A binder for this site must cope with a run of exposed carboxylates while covering the small nonpolar patch beside them, on a surface made largely of helix. The target is the molybdopterin synthase sulfur carrier subunit from Alphaproteobacteria, and the binder is a nanobody. All structures and binding changes here are computed, not measured.

Target sequence: MKILYFSWLKEKVGKSLEEIEKPNEVHSIKDLIEFLENSSANHQNAFKHLKSIKVAVNKEFADFETLINEKDEIAFFPPVTGG

Starting nanobody, numbered sequentially along its chain: QVQLQESGGGLVQAGGSLRLSCAASGNTSNIAVMGWYRQAPGKEREFVAGIYFSYPNYADSVKGRFTISRDNAKNTVYLQMNSLKPEDTAVYYCAARERYEREPYWGQGTQVTVSS

Folding the sequences together gives this model.
């Protein structure tokens, strides 16, 4: 599973990209967020305010209830403002 | 409601080992994260180790010396502490969090004292 971080999320996590094996207990984006925020202090800080975070799965906008698979590409980014 | 009871603390010489246990009781079916924090006199409580289901995470200061594990049948988390140093002296608190919840349940703490 490939995870991409943009903008201030990239800065807080300390990387723009990571690859992980999807944990068996992770089925949705909100499960993935729970796993990530419990994997390091940097991730915990990055996911502190979920209202400031949008997600895409395989380059399509998604929500936190969206189900995900091992080979998916997940992107976390701030809300888009303006054009 | 979840209740947490720590055990296994004590006095040990530097270089020694201790194993802490934390048993969870009550409504334990929704616990996703269990872990350990510690607080030395005059300091803030600090993260030591946590386990998200079967996936551990460690503070840098304890990596390679401490190992966290979980026994789901007993609803118990363990902290194996090896190569103990005087700076590991603290009250160790067990913590547990339910899925999608950020407020932990806390145990009462167990004292670990490492003499030089």
């Amino acid at each position: 599973m490939k995870i991409l971080y943009f903008s201030w999320l990239k800065e807080k996590v300390g990387k723009s990209l990571e690859e992980i094996e999807k944990p068996n207990e992770v089925h949705s984006i909100k499960d993935l967020i729970e796993f990530l925020e419990n994997s390091s202090a940097n991730h915990q800080n990055a996911f502190k305010h979920l209202k400031s975070i949008k997600v895409a799965v395989n380059k399509e906008f998604a929500d936190f209830e969206t189900l995900i698979n091992e080979k998916d590409e997940i992107a976390f980014f701030p809300p888009v403002t303006g054009g | 409601q979840v209740q947490l009871q720590e055990s296994g603390g004590g006095l040990v010489q530097a270089g020694g080992s201790l194993r802490l246990s934390c048993a969870a009781s009550g409504n334990t079916s929704n616990i996703a994260v269990m872990g350990w924090y510690r607080q030395a006199p005059g300091k803030e409580r600090e993260f030591v180790a946590g386990i998200y289901f079967s996936y551990p995470n460690y503070a840098d200061s304890v990596k390679g010396r401490f190992t966290i594990s979980r026994d789901n049948a007993k609803n118990t988390v363990y902290l194996q502490m090896n190569s103990l140093k005087p700076e590991d002296t603290a009250v160790y608190y067990c913590a547990a969090r339910e899925r999608y919840e950020r407020e932990p349940y806390w145990g009462q703490g167990t004292q670990v004292t490492v003499s030089s």

At the start, CDR2 residues Y52, F53, Y55 and N57 lie across target P23, E25, E34, F35 and S39. Binder V33 and R97 meet target N38. In CDR3, R99 and Y100 engage target D31 and E34, while R102 reaches target E37. Each variant is made from the best design so far, called the parent.

The sequence containing Y52N and F53Q is predicted to bind far more loosely. In the parent, Y52 hydrogen-bonds to target E34 and rests against E34 and F35, while F53 lies on target E25. The variant has no reliable pose. Small amides plausibly cover this surface poorly, though the two changes cannot be separated.

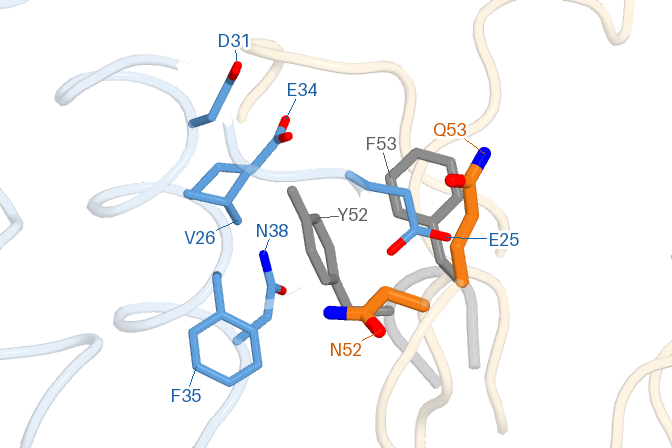
Y52N and F53Q on the parent's pose near target E25, E34 and F35, with old side chains gray, new ones orange and target residues blue. The close-ups each come from a single predicted structure, whose polar contacts are dashed; only those that persist from model to model count as bonds in the text.

Y55R with R99N greatly weakens predicted binding. The parent's Y55 covers target P23 and F35, and its R99 forms salt bridges with target D31 and E34. The new contacts are uncertain, but a short, neutral asparagine cannot replace those ion pairs, and R55 would bring charge to a nonpolar patch.

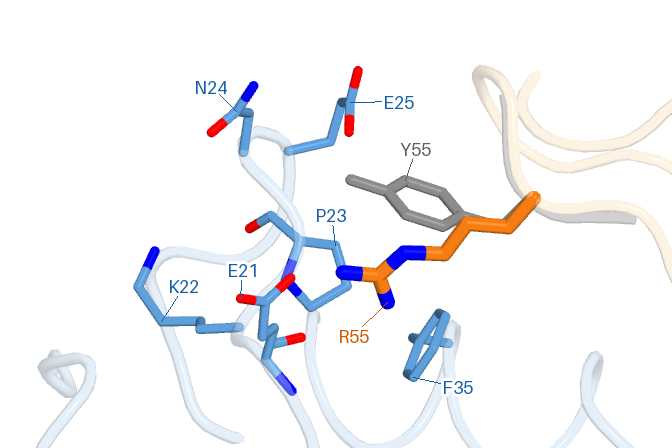
Y55R on the parent's pose, near target P23 and F35.

Against the parent, Y52I is computed to be better, and it is carried forward. Isoleucine gives up the hydrogen bond to target E34 but still touches E34 and F35 and adds N38. Binder F53 now reaches target F35 too. A compact hydrocarbon side chain may let CDR2 settle more closely around that ring.

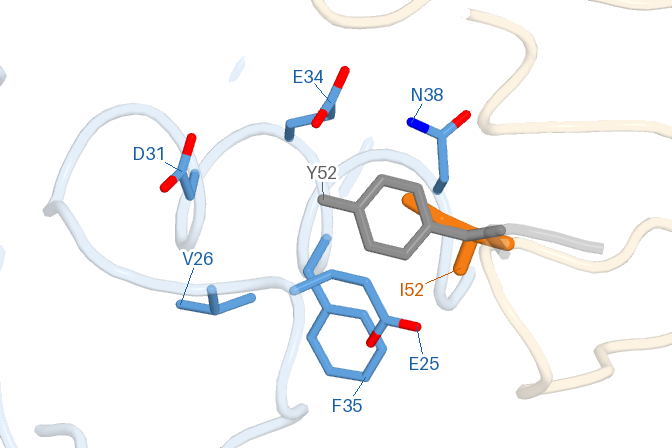
Y52I beside target E34, F35 and N38.

The sequence containing V33W and P104A is predicted to bind about as tightly as the parent, which stays. In CDR1, tryptophan leans on target N38 as valine does, while binder I52 loses contact with target E34. Binder position 104 makes no lasting contact with either side chain. The added bulk finds no new partner.

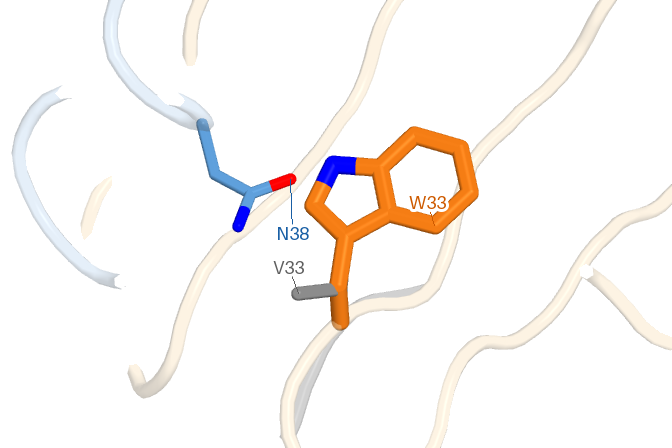
V33W beside target N38.

Together, V33W, R97K and E101K improve predicted binding, and all three are kept. W33 again meets target N38, K97 preserves arginine's hydrogen bond to it, and I52 again loses target E34. Position 101 has no stable contact before or after, so the contacts do not explain the gain. Replacing an acid with a base may suit this acidic site, but no variant isolates that change.

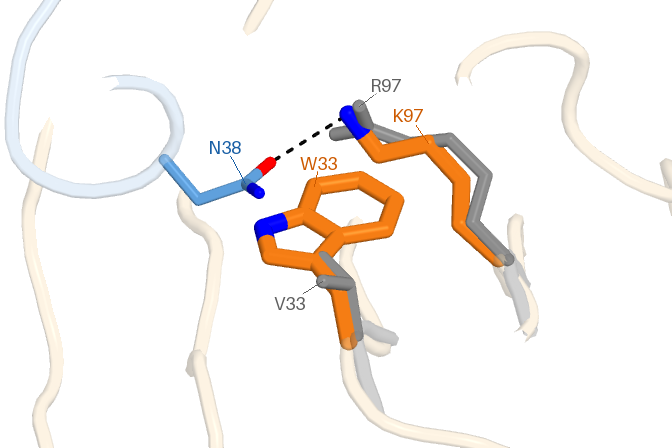
R97K and V33W around target N38.

Relative to this new parent, the variant with Y55F, E98D and R99W is computed to be far worse, with no dependable pose. Y55F removes only a hydroxyl, and binder E98 merely grazes target E34. The likeliest cost is therefore the loss of R99's salt bridges to target D31 and E34, which tryptophan cannot form.

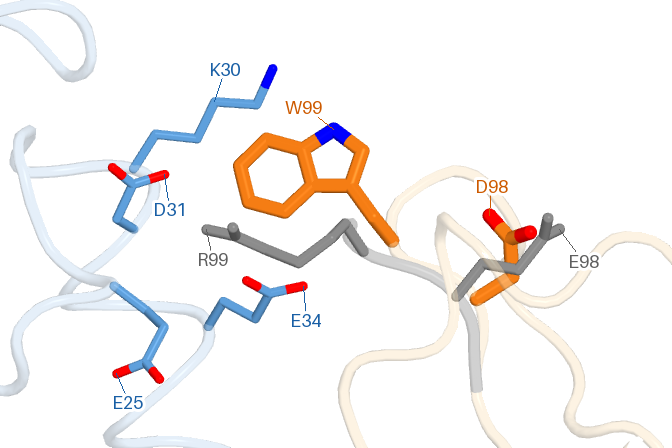
R99W and E98D on the parent's pose, near target D31 and E34.

The sequence containing I52P, F53M and Y100T is expected to bind much more loosely, and its placement is unresolved. The parent's I52 and F53 share target F35, while Y100 lies along target K30 and E34 and hydrogen-bonds to D31. Both loops are disturbed at once, and proline may also distort the CDR2 backbone.

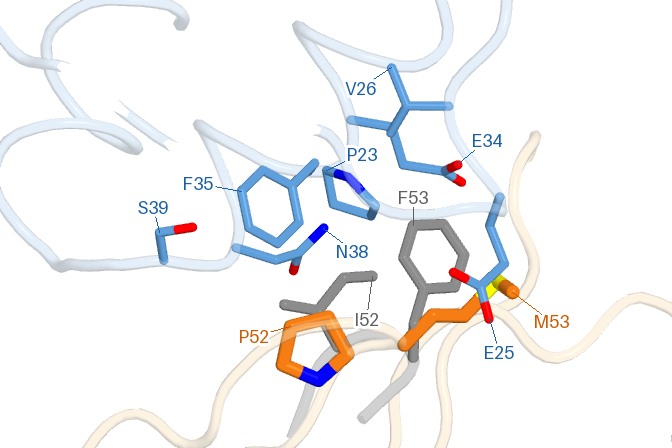
I52P and F53M on the parent's pose, near target E25, F35 and N38.

Y55V has essentially no effect on predicted binding and is not adopted. Valine keeps tyrosine's contact with target F35 but loses P23, while binder F53 picks up target V26. That new contact may offset the smaller side chain.

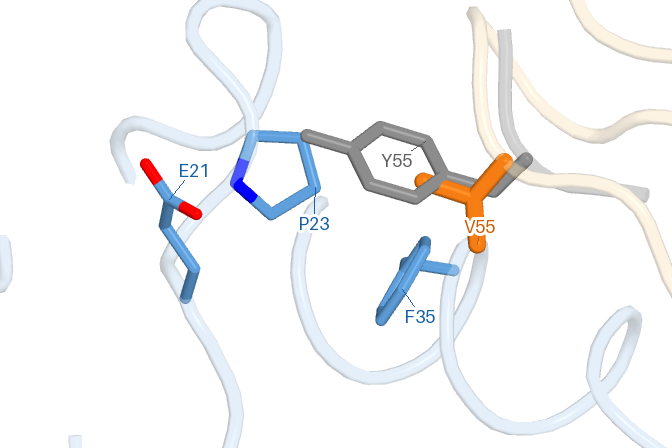
Y55V near target P23 and F35.

Compared with the parent, the combination of I52T, N57T and Y100R is modelled as far worse. The replaced residues touch target F35 and N38, S39, and K30, D31 and E34, respectively. No trustworthy pose emerges. Threonine makes position 52 more polar, and R100 could be repelled by target K30 despite the nearby acids.

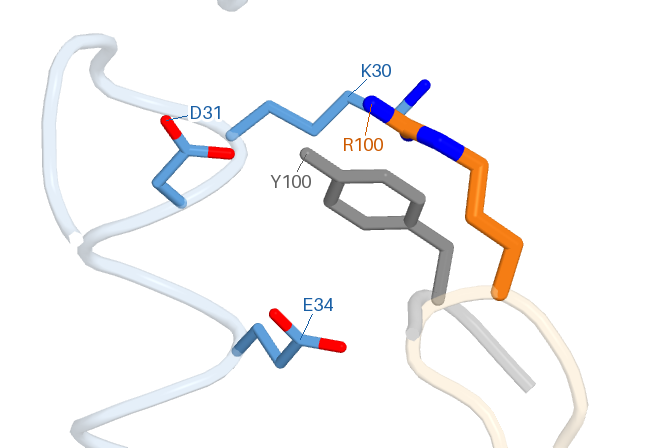
Y100R on the parent's pose, near target K30, D31 and E34.

The sequence containing Y55N and E98Y binds with roughly unchanged tightness in the prediction, so the parent stands. N55 retains target F35 and lets go of P23, and Y98 only brushes target E34, as glutamate does. An aromatic ring at binder position 55 appears dispensable in this parent.

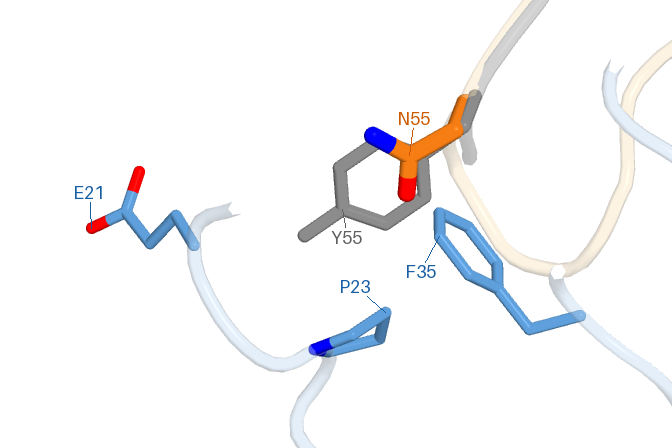
Y55N near target P23 and F35.

I52Y, R99A and Y100F together sharply weaken predicted binding and leave no credible pose. Alanine removes the salt bridges to target D31 and E34, and phenylalanine lacks the hydroxyl available to D31. Position 52 also reverts to the less favored tyrosine, so each change could contribute.

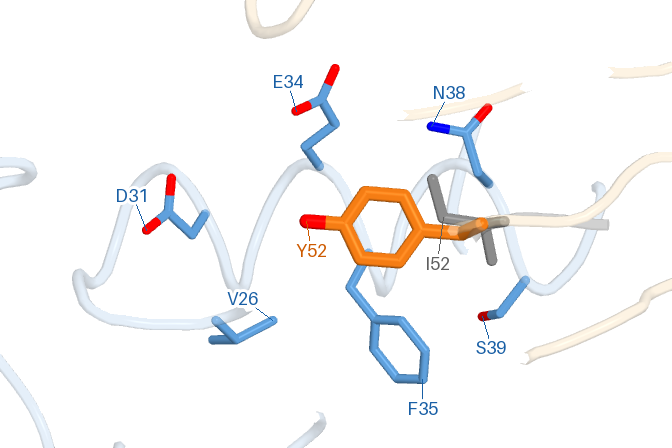
I52Y near target E34, F35 and N38.

Set against the parent, E98R with Y100L is computed to be better, and both are carried forward. Leucine loses tyrosine's hydrogen bond to target D31 but keeps the packing against K30 and E34 and the backbone hydrogen bond to E34. R98, like glutamate, hardly reaches target E34. Binder R102 gains target L50, while R99 stops packing against E34 but keeps its salt bridges. The gain could reflect a more positive loop, leucine's fit, or both.

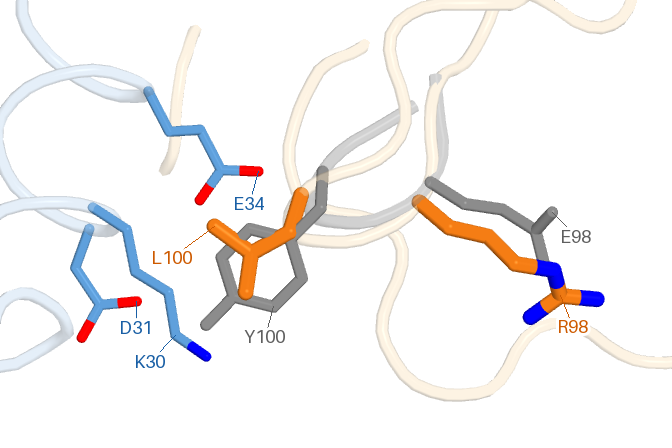
Y100L and E98R near target K30, D31 and E34.

The sequence containing W33L and F53Q is predicted to bind far more loosely, with no well-defined pose. In the parent, W33 touches target N38, and F53 spans target E25 and F35. Both variants containing F53Q fare badly, which suggests that the ring matters, although neither tests it alone.

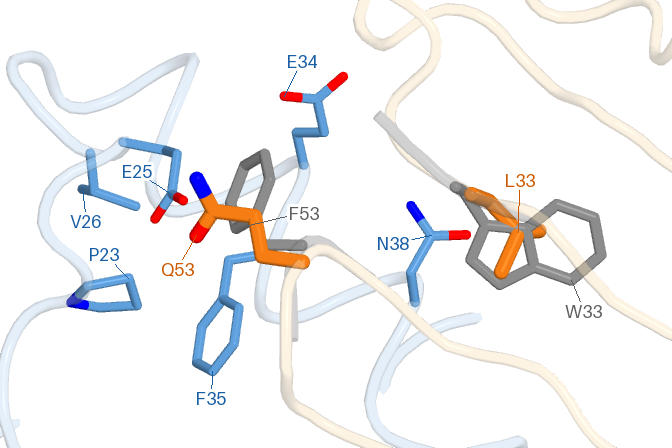
F53Q and W33L on the parent's pose, near target E25, F35 and N38.

L100N with R102K weakens predicted binding. N100 keeps target K30 and the backbone hydrogen bond to E34, but no longer packs against E34. K102 holds the salt bridge to target E37 while losing L50 and the hydrogen bonds to the backbone of F47 and K48. Charge alone seems a poor substitute for arginine's broad guanidinium group, which can donate to several acceptors at once, though N100 may share the cost.

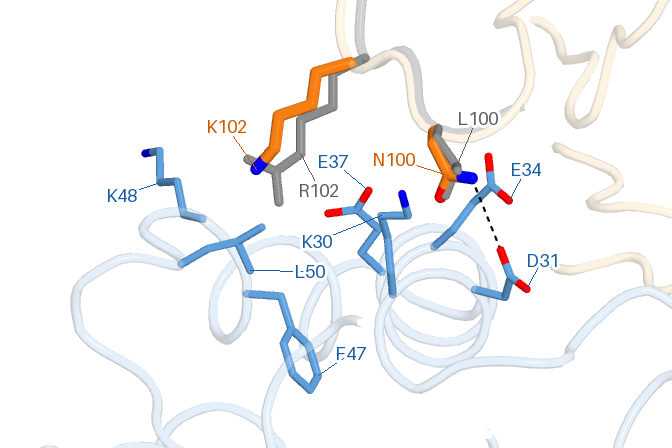
R102K and L100N with target K30, E34, E37, F47, K48 and L50.

Next to the parent, Y55L is computed to be worse. Leucine keeps target F35 and loses P23, and binder R102 slips off target L50. Valine and asparagine also lose P23 without penalty in an earlier parent, so that contact alone is no explanation. Leucine's shape or the altered CDR3 may make the difference.

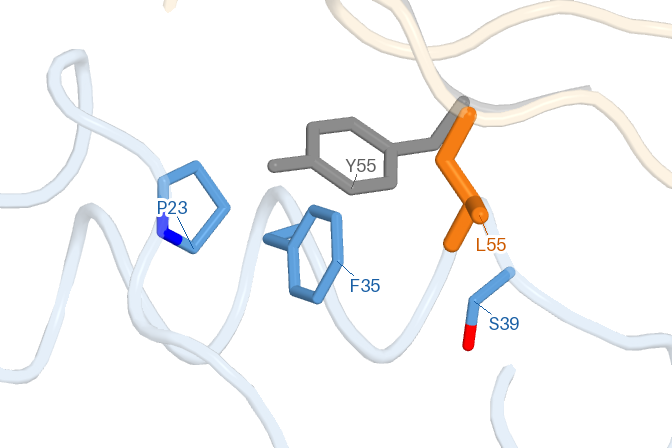
Y55L near target P23, F35 and S39.

The sequence containing Y55S and R102V is expected to bind far more loosely and cannot be placed reliably. Serine offers little to cover target P23 and F35, and valine can reproduce neither the salt bridge to target E37 nor the bonds to the F47 and K48 backbone. Since position 55 sometimes tolerates small residues, R102V is the stronger suspect.

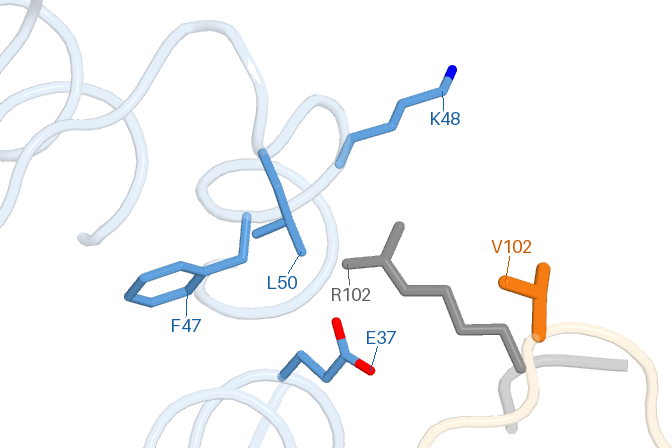
R102V on the parent's pose, near target E37, F47, K48 and L50.

I52H with L100Y greatly weakens predicted binding. H52 touches target E34 as well as F35 and N38, and Y100 regains its hydrogen bond to target D31. However, binder F53 loses target F35 and binder R102 loses target L50. Histidine, like the original tyrosine at 52, may keep F53 from settling, though the size of the drop is not evident from the contacts.

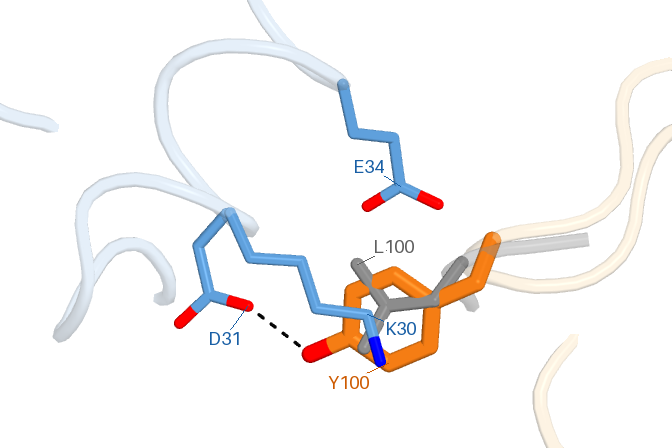
L100Y beside target K30, D31 and E34.

Against the parent, I52M with R102Q is modelled as far worse. Methionine retains target F35 and N38 and adds E34, whereas Q102 holds none of arginine's contacts with target E37, F47, K48 or L50. That points to position 102, without clearing methionine.

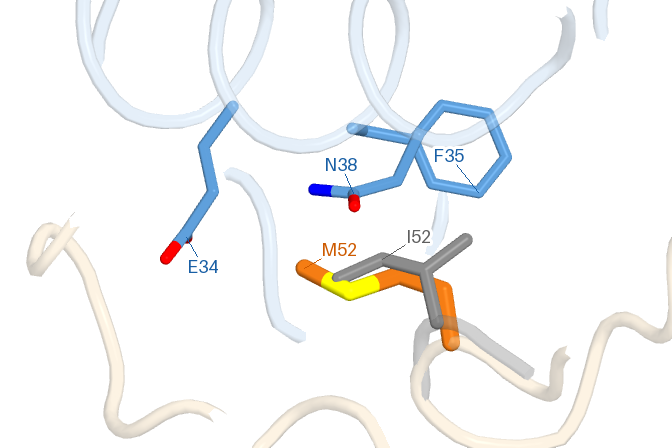
I52M beside target E34, F35 and N38.

The best design overall carries V33W, Y52I, R97K, E98R, Y100L and E101K, and its predicted binding is far better than that of the start.

Final sequence: QVQLQESGGGLVQAGGSLRLSCAASGNTSNIAWMGWYRQAPGKEREFVAGIIFSYPNYADSVKGRFTISRDNAKNTVYLQMNSLKPEDTAVYYCAAKRRLKREPYWGQGTQVTVSS

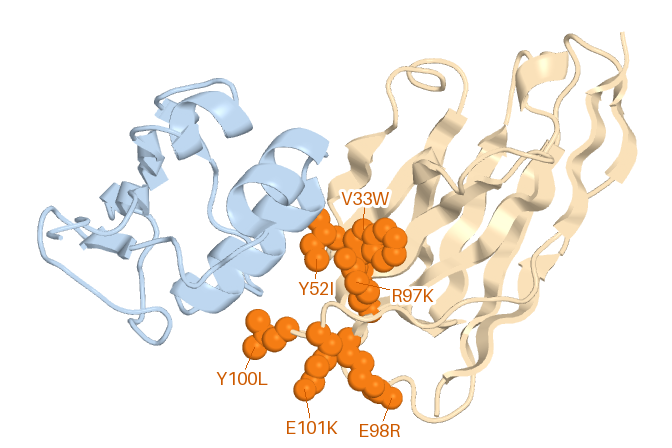
The final complex, with the target pale blue, the binder pale orange and side chains that differ from the start as orange spheres.

The predictions favor a binder that covers target F35 with nonpolar side chains and meets the neighboring acids with arginines. In CDR2, that means isoleucine at 52, the only gain shown by a single change, beside phenylalanine at 53. Position 55 is more permissive, but nothing tried beats tyrosine, and leucine does worse. Binder W33 and K97 attend to target N38, though neither has a demonstrated benefit alone.

In CDR3, the favored arrangement pairs R99 with target D31 and E34, and R102 with target E37 and the backbone of F47 and K48. Between them, leucine at 100 packs against target K30 and E34 without needing a side-chain hydrogen bond. Basic residues at 98 and 101 accompany gains despite making little contact. The changes to avoid are replacing R99 or R102 and putting polar residues at 52 or 53, with the caution that most of this evidence comes from variants carrying several changes.